The starting design is a 126-residue nanobody (VHH) modelled against a DUF4258 domain-containing protein, of which this sequence may be a single domain.

Target: MPVVITEHARKRLNQKRQENISTSDIIEAASGIPGHIPSATRFRGFVAKSGRVFDIVAKDIPGRRLVVTVIGK

Starting binder: EVQLVESGGGVVQPGGSLRLSCAASGFTSNLGIDYWYRQAAGIERELIASIDDDGDTDYVDSVKGRFTISRDNSENTMYLQMNSLRAEDTGLYYCAREDWALFSPEDFGDDGFEYWGQGTLVTVSS

Predicted structure:
């Protein structure tokens, strides 16, 4: 299932709170979530290549997994 | 209809304190992040503080140690306690809320699940 990073999530990635978290980190995290995500849900505790811990908010739509936002920890 | 209303702005001397409030109404969940932004005349809005649904906070360096964001879910109100105010803190302060339950996939390039207040003015002047 393809992962799509929304424009909102890309905007949040440019904020200081999301420093050292990349689009590839987010795609990998979202791809690893098992099952179906019917409503926007926060998934916690992913580790970026840099070592930063982050969460994502994701939702599935037909044919796509959307990353709604990202939250640096 | 969702609404955010800021209050508590005013004129204060350098070194003084103010507490801003952001009253929220019309939201159906607490799933999201609340923000404070500020805007000085002639420049873009600056994100200064955030508090997420876990209660975790973050601050830009220029306000860290002086400003404290908090939230009272029983009153649907977010606060910004501002201490040790400086002239450079003068500006229009906005609260904003990113509500994940209101996300719509049709809003690419649009922040349709991010809501804003009208702002409250803070002037730090002797």
């Amino acid at each position: 299932m393809p992962v799509v990073i929304t424009e909102h999530a890309r905007k949040r990635l440019n904020q200081k709170r999301q420093e050292n978290i990349s689009t590839s980190d987010i795609i990998e995290a979202a791809s690893g979530i098992p099952g179906h995500i019917p409503s926007a849900t926060r998934f916690r505790g992913f580790v970026a290549k840099s070592g930063r811990v982050f969460d994502i908010v994701a939702k599935d739509i037909p044919g796509r997994r959307l990353v709604v936002t990202v939250i640096g920890k | 209809e969702v609404q955010l209303v800021e209050s508590g702005g005013g004129v204060v001397q350098p070194g003084g304190s103010l507490r801003l409030s952001c009253a929220a109404s019309g939201f159906t969940s607490n799933l999201g992040i609340d923000y404070w932004y500020r805007q000085a005349a002639g420049i873009e809005r600056e994100l200064i503080a955030s508090i997420d649904d876990d209660g975790d906070t973050d601050y830009v360096d220029s306000v860290k140690g002086r400003f404290t964001i908090s939230r009272d879910n029983s009153e649907n109100t977010m606060y910004l306690q501002m201490n040790s105010l400086r002239a450079e803190d003068t500006g229009l302060y906005y609260c904003a809320r990113e509500d994940w339950a209101l996300f719509s996939p049709e809003d690419f390039g649009d922040d349709g699940f991010e809501y804003w207040g009208q702002g409250t003015l803070v002037t730090v002047s002797s």

Numbering runs sequentially along each chain, with no antibody scheme. Every structure and effect here comes from a computed prediction of the interface, and none is measured.

The nanobody sits on a strongly basic face. Its CDR2 aspartates pair with target Arg17, Arg42, Arg44 and Lys73. In CDR3, Trp100 and Phe103 lie across target strands carrying Val57, Leu66, Val68 and Ile71. A target helix presents His8, Lys11 and Arg12 to a group that includes binder Tyr35, Glu98, Phe113 and Glu114. Each step ranks a variant against the reference, meaning the best design so far.

Step 1 makes two CDR3 swaps, Pro105 to Gln and Gly109 to Asn. The proline rests on target Ile61, and the glycine grazes target Glu7. The predicted outcome is no real change in affinity, so the reference stays. Gln105 only brushes target Ile61 and Leu66, while Asn109 remains marginal to Glu7, suggesting that the proline's contact is worth little.

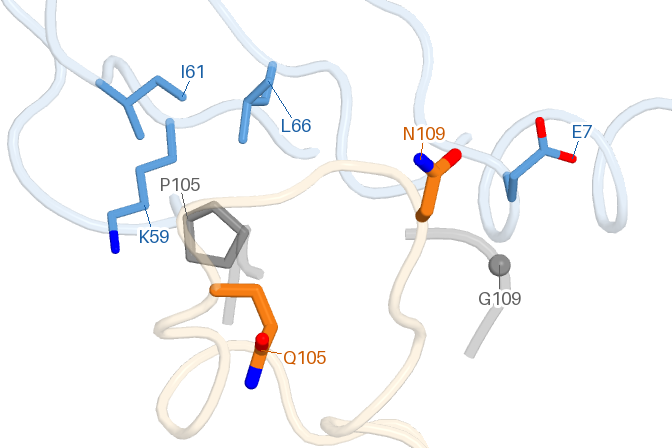
Pro105 to Gln and Gly109 to Asn, with old side chains gray, new ones orange, and target Glu7, Lys59, Ile61 and Leu66 blue. Only one of the repeated predictions is pictured each time, with dashes for its possible hydrogen bonds; the text follows the consensus of the predictions, so the two can differ.

Step 2 swaps Ile33 to Leu in CDR1, where the isoleucine leans on target Ile71. Judged against the reference, the modelled hold is neither firmer nor looser, and Ile33 stays. Leucine makes only glancing contact with target Arg17 and Ile71, so close packing from this position seems dispensable.

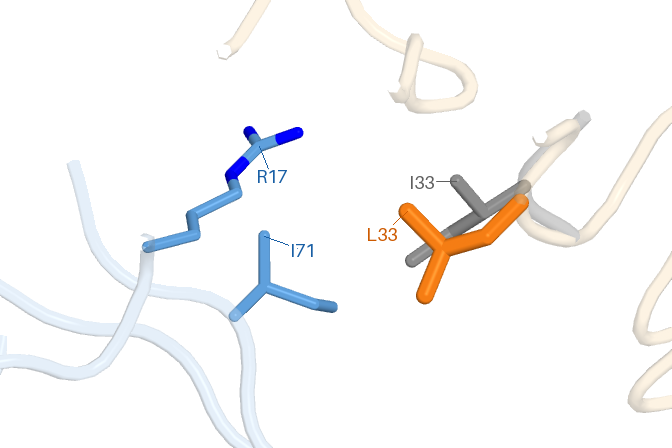
Ile33 to Leu beside target Arg17 and Ile71.

Step 3 swaps Asp107 to Leu, at a CDR3 position with no lasting target contact. The computed binding verdict is favorable, and this variant becomes the reference. Leu107 doesn't engage the target either, but its neighbours shift. The binder's Phe103 backbone gains a hydrogen bond to target Lys59 and Glu114 gains one to target His8, while a few other contacts lapse. An indirect effect on the loop's shape is plausible.

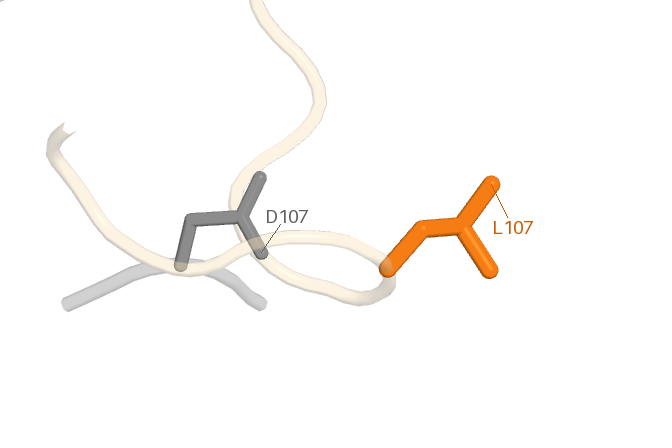
Asp107 to Leu, with the old binder laid onto the new pose and no target residue near enough to draw.

Step 4 swaps Ser104 to Arg in CDR3, where the serine just reaches target Lys59. With this swap, binding is expected to stay about the same, and it isn't kept. Arginine is equally peripheral, which probably explains why its charge is tolerated near a lysine. Binder Glu114 loses its salt bridge to target Lys11 at no evident cost.

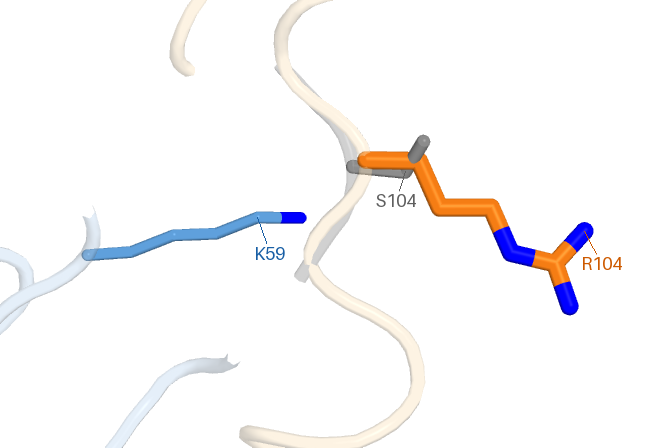
Ser104 to Arg near target Lys59.

Step 5 combines Leu31 to Lys in CDR1 with Glu98 to Asp in CDR3. Leu31 has no regular partner on the target, whereas Glu98 hydrogen-bonds to target His8 and Thr69 and pairs with Arg12. On this prediction, the pair would make binding stronger, and both swaps enter the reference. Asp98 keeps the bonds to His8 and Arg12 but releases Thr69, and Lys31 stays out of the interface. Binder Ser50 and Asp52 gain contacts with target Arg17. The shorter acid may let CDR2 settle better, though this step cannot divide the credit.

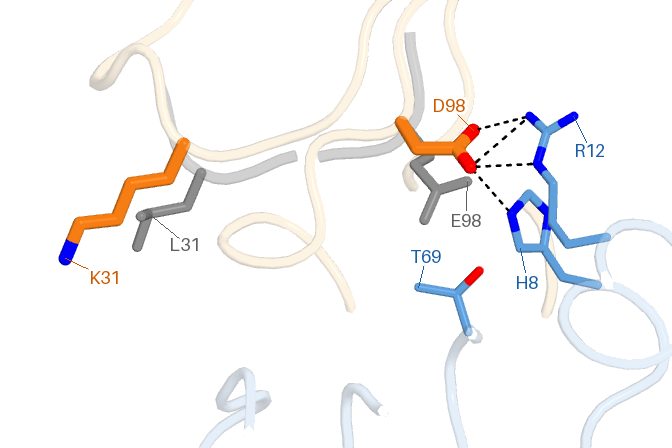
Glu98 to Asp and Leu31 to Lys, with target His8, Arg12 and Thr69.

Step 6 swaps Trp100 to Met. This CDR3 tryptophan spreads over target Ala40, Arg42, Val57, Thr69 and Ile71. With methionine introduced, the modelled complex is weaker, so Trp100 stays. Met100 retains only Val57. A slim, flexible chain is hydrophobic too, but apparently cannot cover the strands as a broad indole ring does.

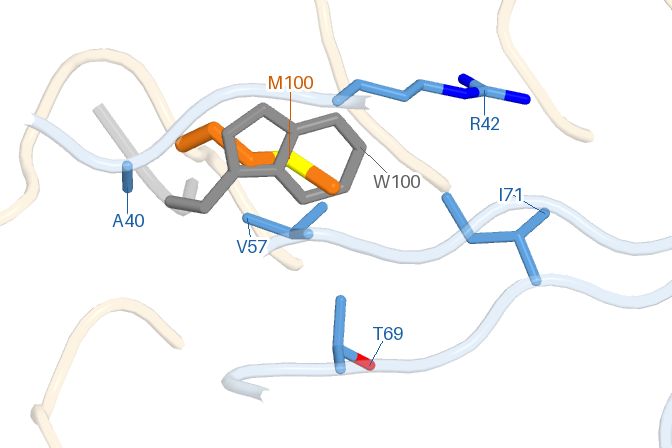
Trp100 to Met against target Ala40, Arg42, Val57, Thr69 and Ile71.

Step 7 swaps Asp54 to Gly in CDR2. The aspartate forms salt bridges with target Arg42, Arg44 and Lys73, although it also lies near target Asp55. The prediction is a large loss of affinity, and the swap is dropped. Glycine keeps none of these contacts. Attraction to the basic cluster likely far outweighs repulsion from Asp55, and glycine may also loosen the loop.

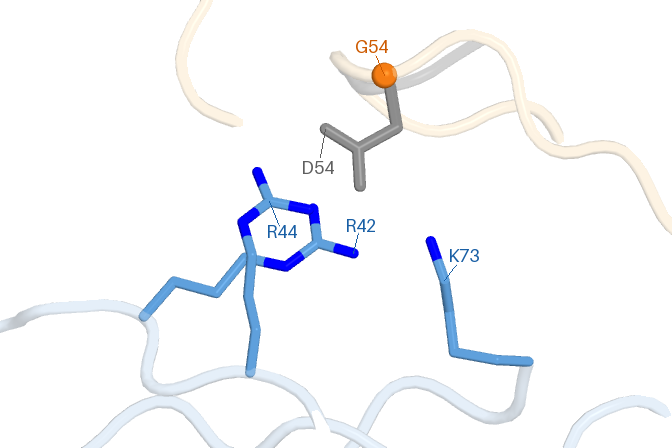
Asp54 to Gly among target Arg42, Arg44 and Lys73.

Step 8 swaps Phe113 to Asn in CDR3, where the ring lies against target His8 and Val68. Compared with the reference, the predicted hold is looser, so Phe113 remains. Asparagine still meets His8 but loses Val68. A small polar amide seems a poor substitute for a ring that spans the target's helix and a nonpolar strand residue.

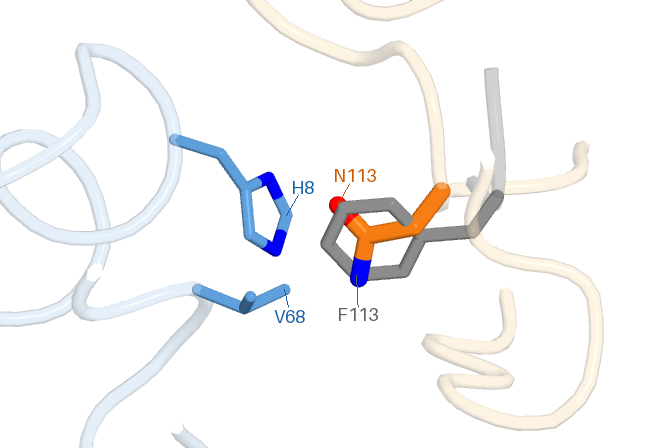
Phe113 to Asn with target His8 and Val68.

Step 9 swaps Asp98 to Tyr, replacing the acid that bonds to target His8 and Arg12. The computed binding verdict is strongly unfavorable, and Asp98 stays. Tyrosine presses against target His8, Val68 and Thr69 and hydrogen-bonds to the Val68 backbone. However, the salt bridge to Arg12 goes, as does binder Tyr37's hydrogen bond to that arginine. The added packing apparently cannot make up for disturbing the network around a charged residue.

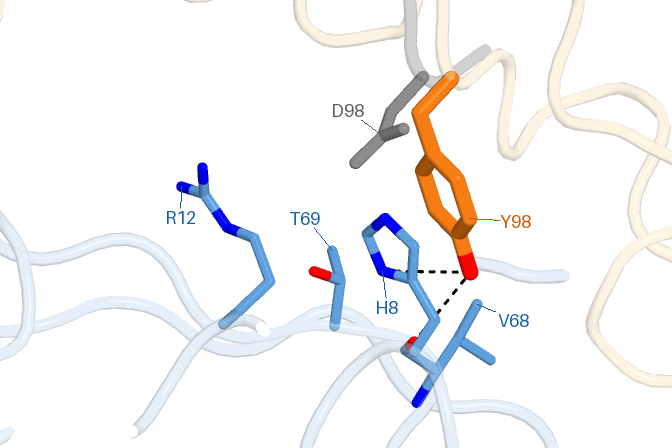
Asp98 to Tyr with target His8, Arg12, Val68 and Thr69.

Step 10 pairs Asp58 to Tyr in CDR2 with Trp100 to Leu. Asp58 forms a salt bridge with target Lys16 and lies against Arg17, while Trp100 covers the patch around target Val57. With both swaps, binding is expected to weaken greatly, and neither is kept. Tyr58 retains Arg17 without the salt bridge, and Leu100 holds only Val57. The shrunken footprint resembles that of Met100, but this variant alone cannot assign the blame.

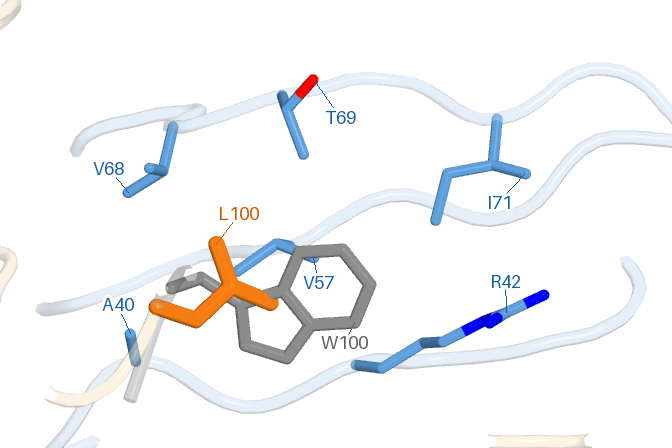
Trp100 to Leu over target Ala40, Arg42, Val57, Val68, Thr69 and Ile71.

Step 11 swaps Tyr35 to Gln in CDR1. The tyrosine both lies against target Arg12 and hydrogen-bonds to it. On this prediction, binding would be weaker, so the reference is unchanged. Glutamine merely skims target Arg12 and Gln15. Although it can form hydrogen bonds, it probably lacks the reach and flat surface that suit this arginine.

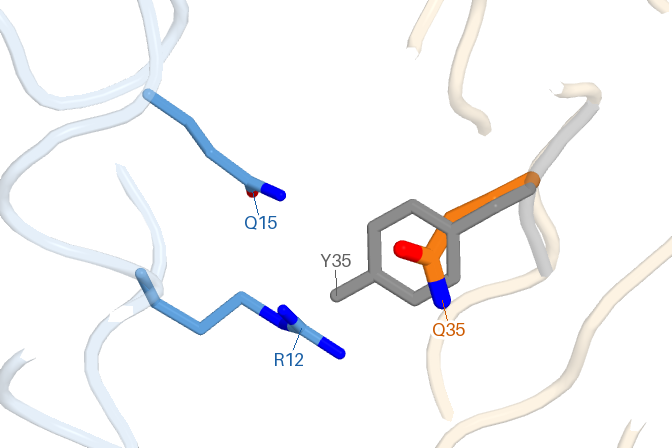
Tyr35 to Gln near target Arg12 and Gln15.

Step 12 makes the Asp58 to Tyr swap alone, again replacing the acid that contacts target Lys16 and Arg17. The modelled complex is about as tight as before, and Asp58 stays. Tyrosine lies against both residues, so packing may compensate for the missing salt bridge. This points to Trp100 to Leu as the likely main cause of the loss in step 10.

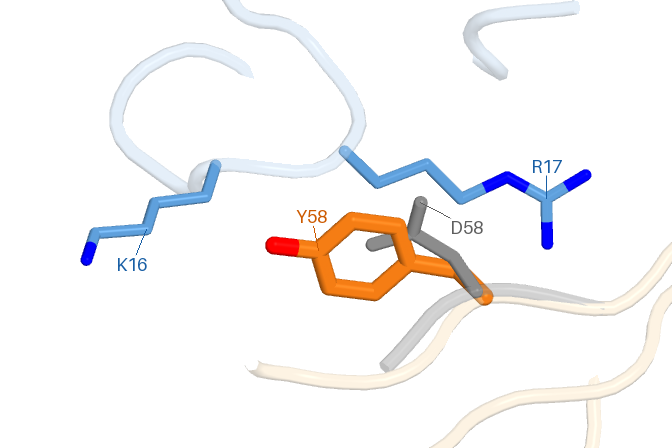
Asp58 to Tyr alongside target Lys16 and Arg17.

Step 13 swaps Gly32 to Ala, at a CDR1 position without a persistent target contact. The predicted outcome is a large gain of affinity, and Ala32 joins the reference. The alanine has no direct partner either. Elsewhere, binder Asp52 picks up target Ile71 and Trp100 lets go of target Thr69, changes that don't explain so large an effect. Alanine allows fewer backbone conformations than glycine, so it may steady CDR1.

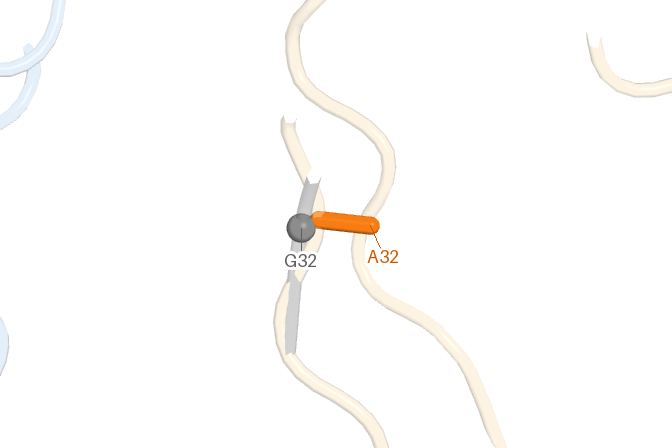
Gly32 to Ala, with no target residue close enough to show.

Step 14 swaps Asp52 to Gln in CDR2. The aspartate bridges target Arg17 and Arg42 and touches Ile71. Against the reference, the computed hold is much looser, so Asp52 is retained. Glutamine offers only a hydrogen bond to Arg42. Binder Ser50 also loses its bond to Arg17, and Asp54 its salt bridge to Arg42, which suggests that a compact acid here organizes the neighbouring contacts too.

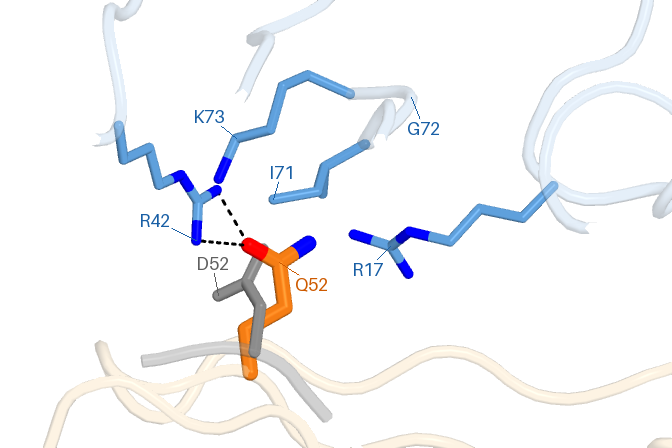
Asp52 to Gln with target Arg17, Arg42, Ile71, Gly72 and Lys73.

Step 15 combines Tyr35 to Thr with Asp58 to Ile. The tyrosine engages target Arg12, and the aspartate engages target Lys16 and Arg17. The predicted binding verdict is heavily unfavorable, and both swaps are discarded. Thr35 falls out of contact, Ile58 keeps only Arg17, and binder Tyr37 loses its hydrogen bond to Arg12. Steps 11 and 12 make position 35 the likelier cause, but neither of these replacements is tested alone.

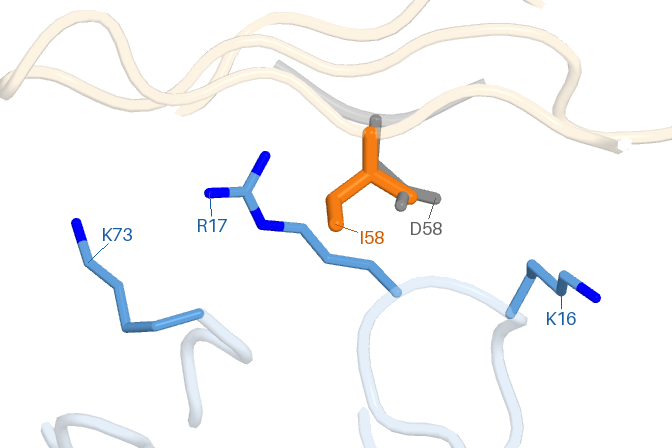
Asp58 to Ile with target Lys16, Arg17 and Lys73.

Step 16 pairs Asp98 to Glu with Ser104 to Arg. Asp98 bonds to target His8 and Arg12, while Ser104 now has no consistent target contact. With these swaps, binding is expected to weaken, so the reference stands. Glu98 keeps both partners and reaches target Thr69 again, and Arg104 finds none. Since Ser104 to Arg is neutral in an earlier background, the longer acid is the probable cause. Both Glu98 and Tyr98 touch more of the target than Asp98, yet their variants rank lower.

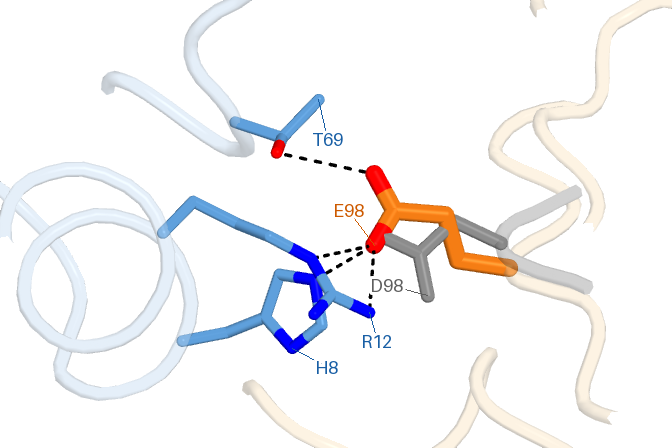
Asp98 to Glu with target His8, Arg12 and Thr69.

The best design overall is the one from step 13, carrying Leu31 to Lys, Gly32 to Ala, Glu98 to Asp and Asp107 to Leu. Its predicted binding is far better than that of the start, and its interface is modelled with confidence.

Final binder: EVQLVESGGGVVQPGGSLRLSCAASGFTSNKAIDYWYRQAAGIERELIASIDDDGDTDYVDSVKGRFTISRDNSENTMYLQMNSLRAEDTGLYYCARDDWALFSPELFGDDGFEYWGQGTLVTVSS

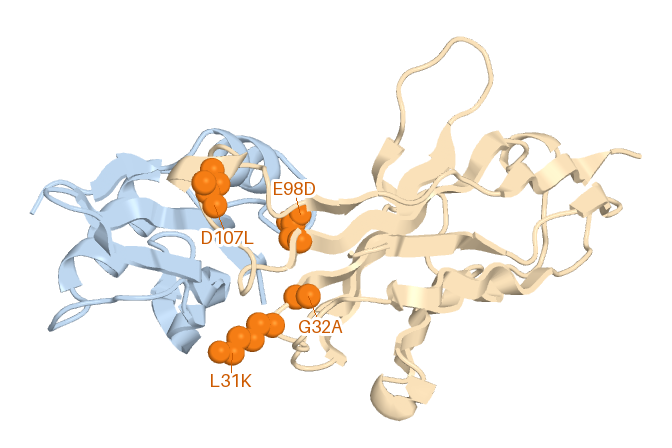
The whole final complex, with the target pale blue, the binder pale orange and side chains that differ from the start as orange spheres.

For this target, the predictions favor short acids facing the basic residues. Binder Asp52 and Asp54 serve the cluster of target Arg17, Arg42, Arg44 and Lys73, and binder Asp98 serves target His8 and Arg12. They also favor aromatic rings at three binder positions: Trp100 across the strands around target Val57 and Ile71, Phe113 between target His8 and Val68, and Tyr35 against target Arg12.

What they disfavor is removing the charge at binder position 52 or 54, putting a longer or bulkier residue at 98, or trading those rings for smaller side chains. Binder positions 33, 58, 104, 105 and 109 each tolerate at least one replacement without benefit. Away from direct contact, the predictions prefer Ala32 and Leu107, possibly because they help the loops present the side chains that carry the interface.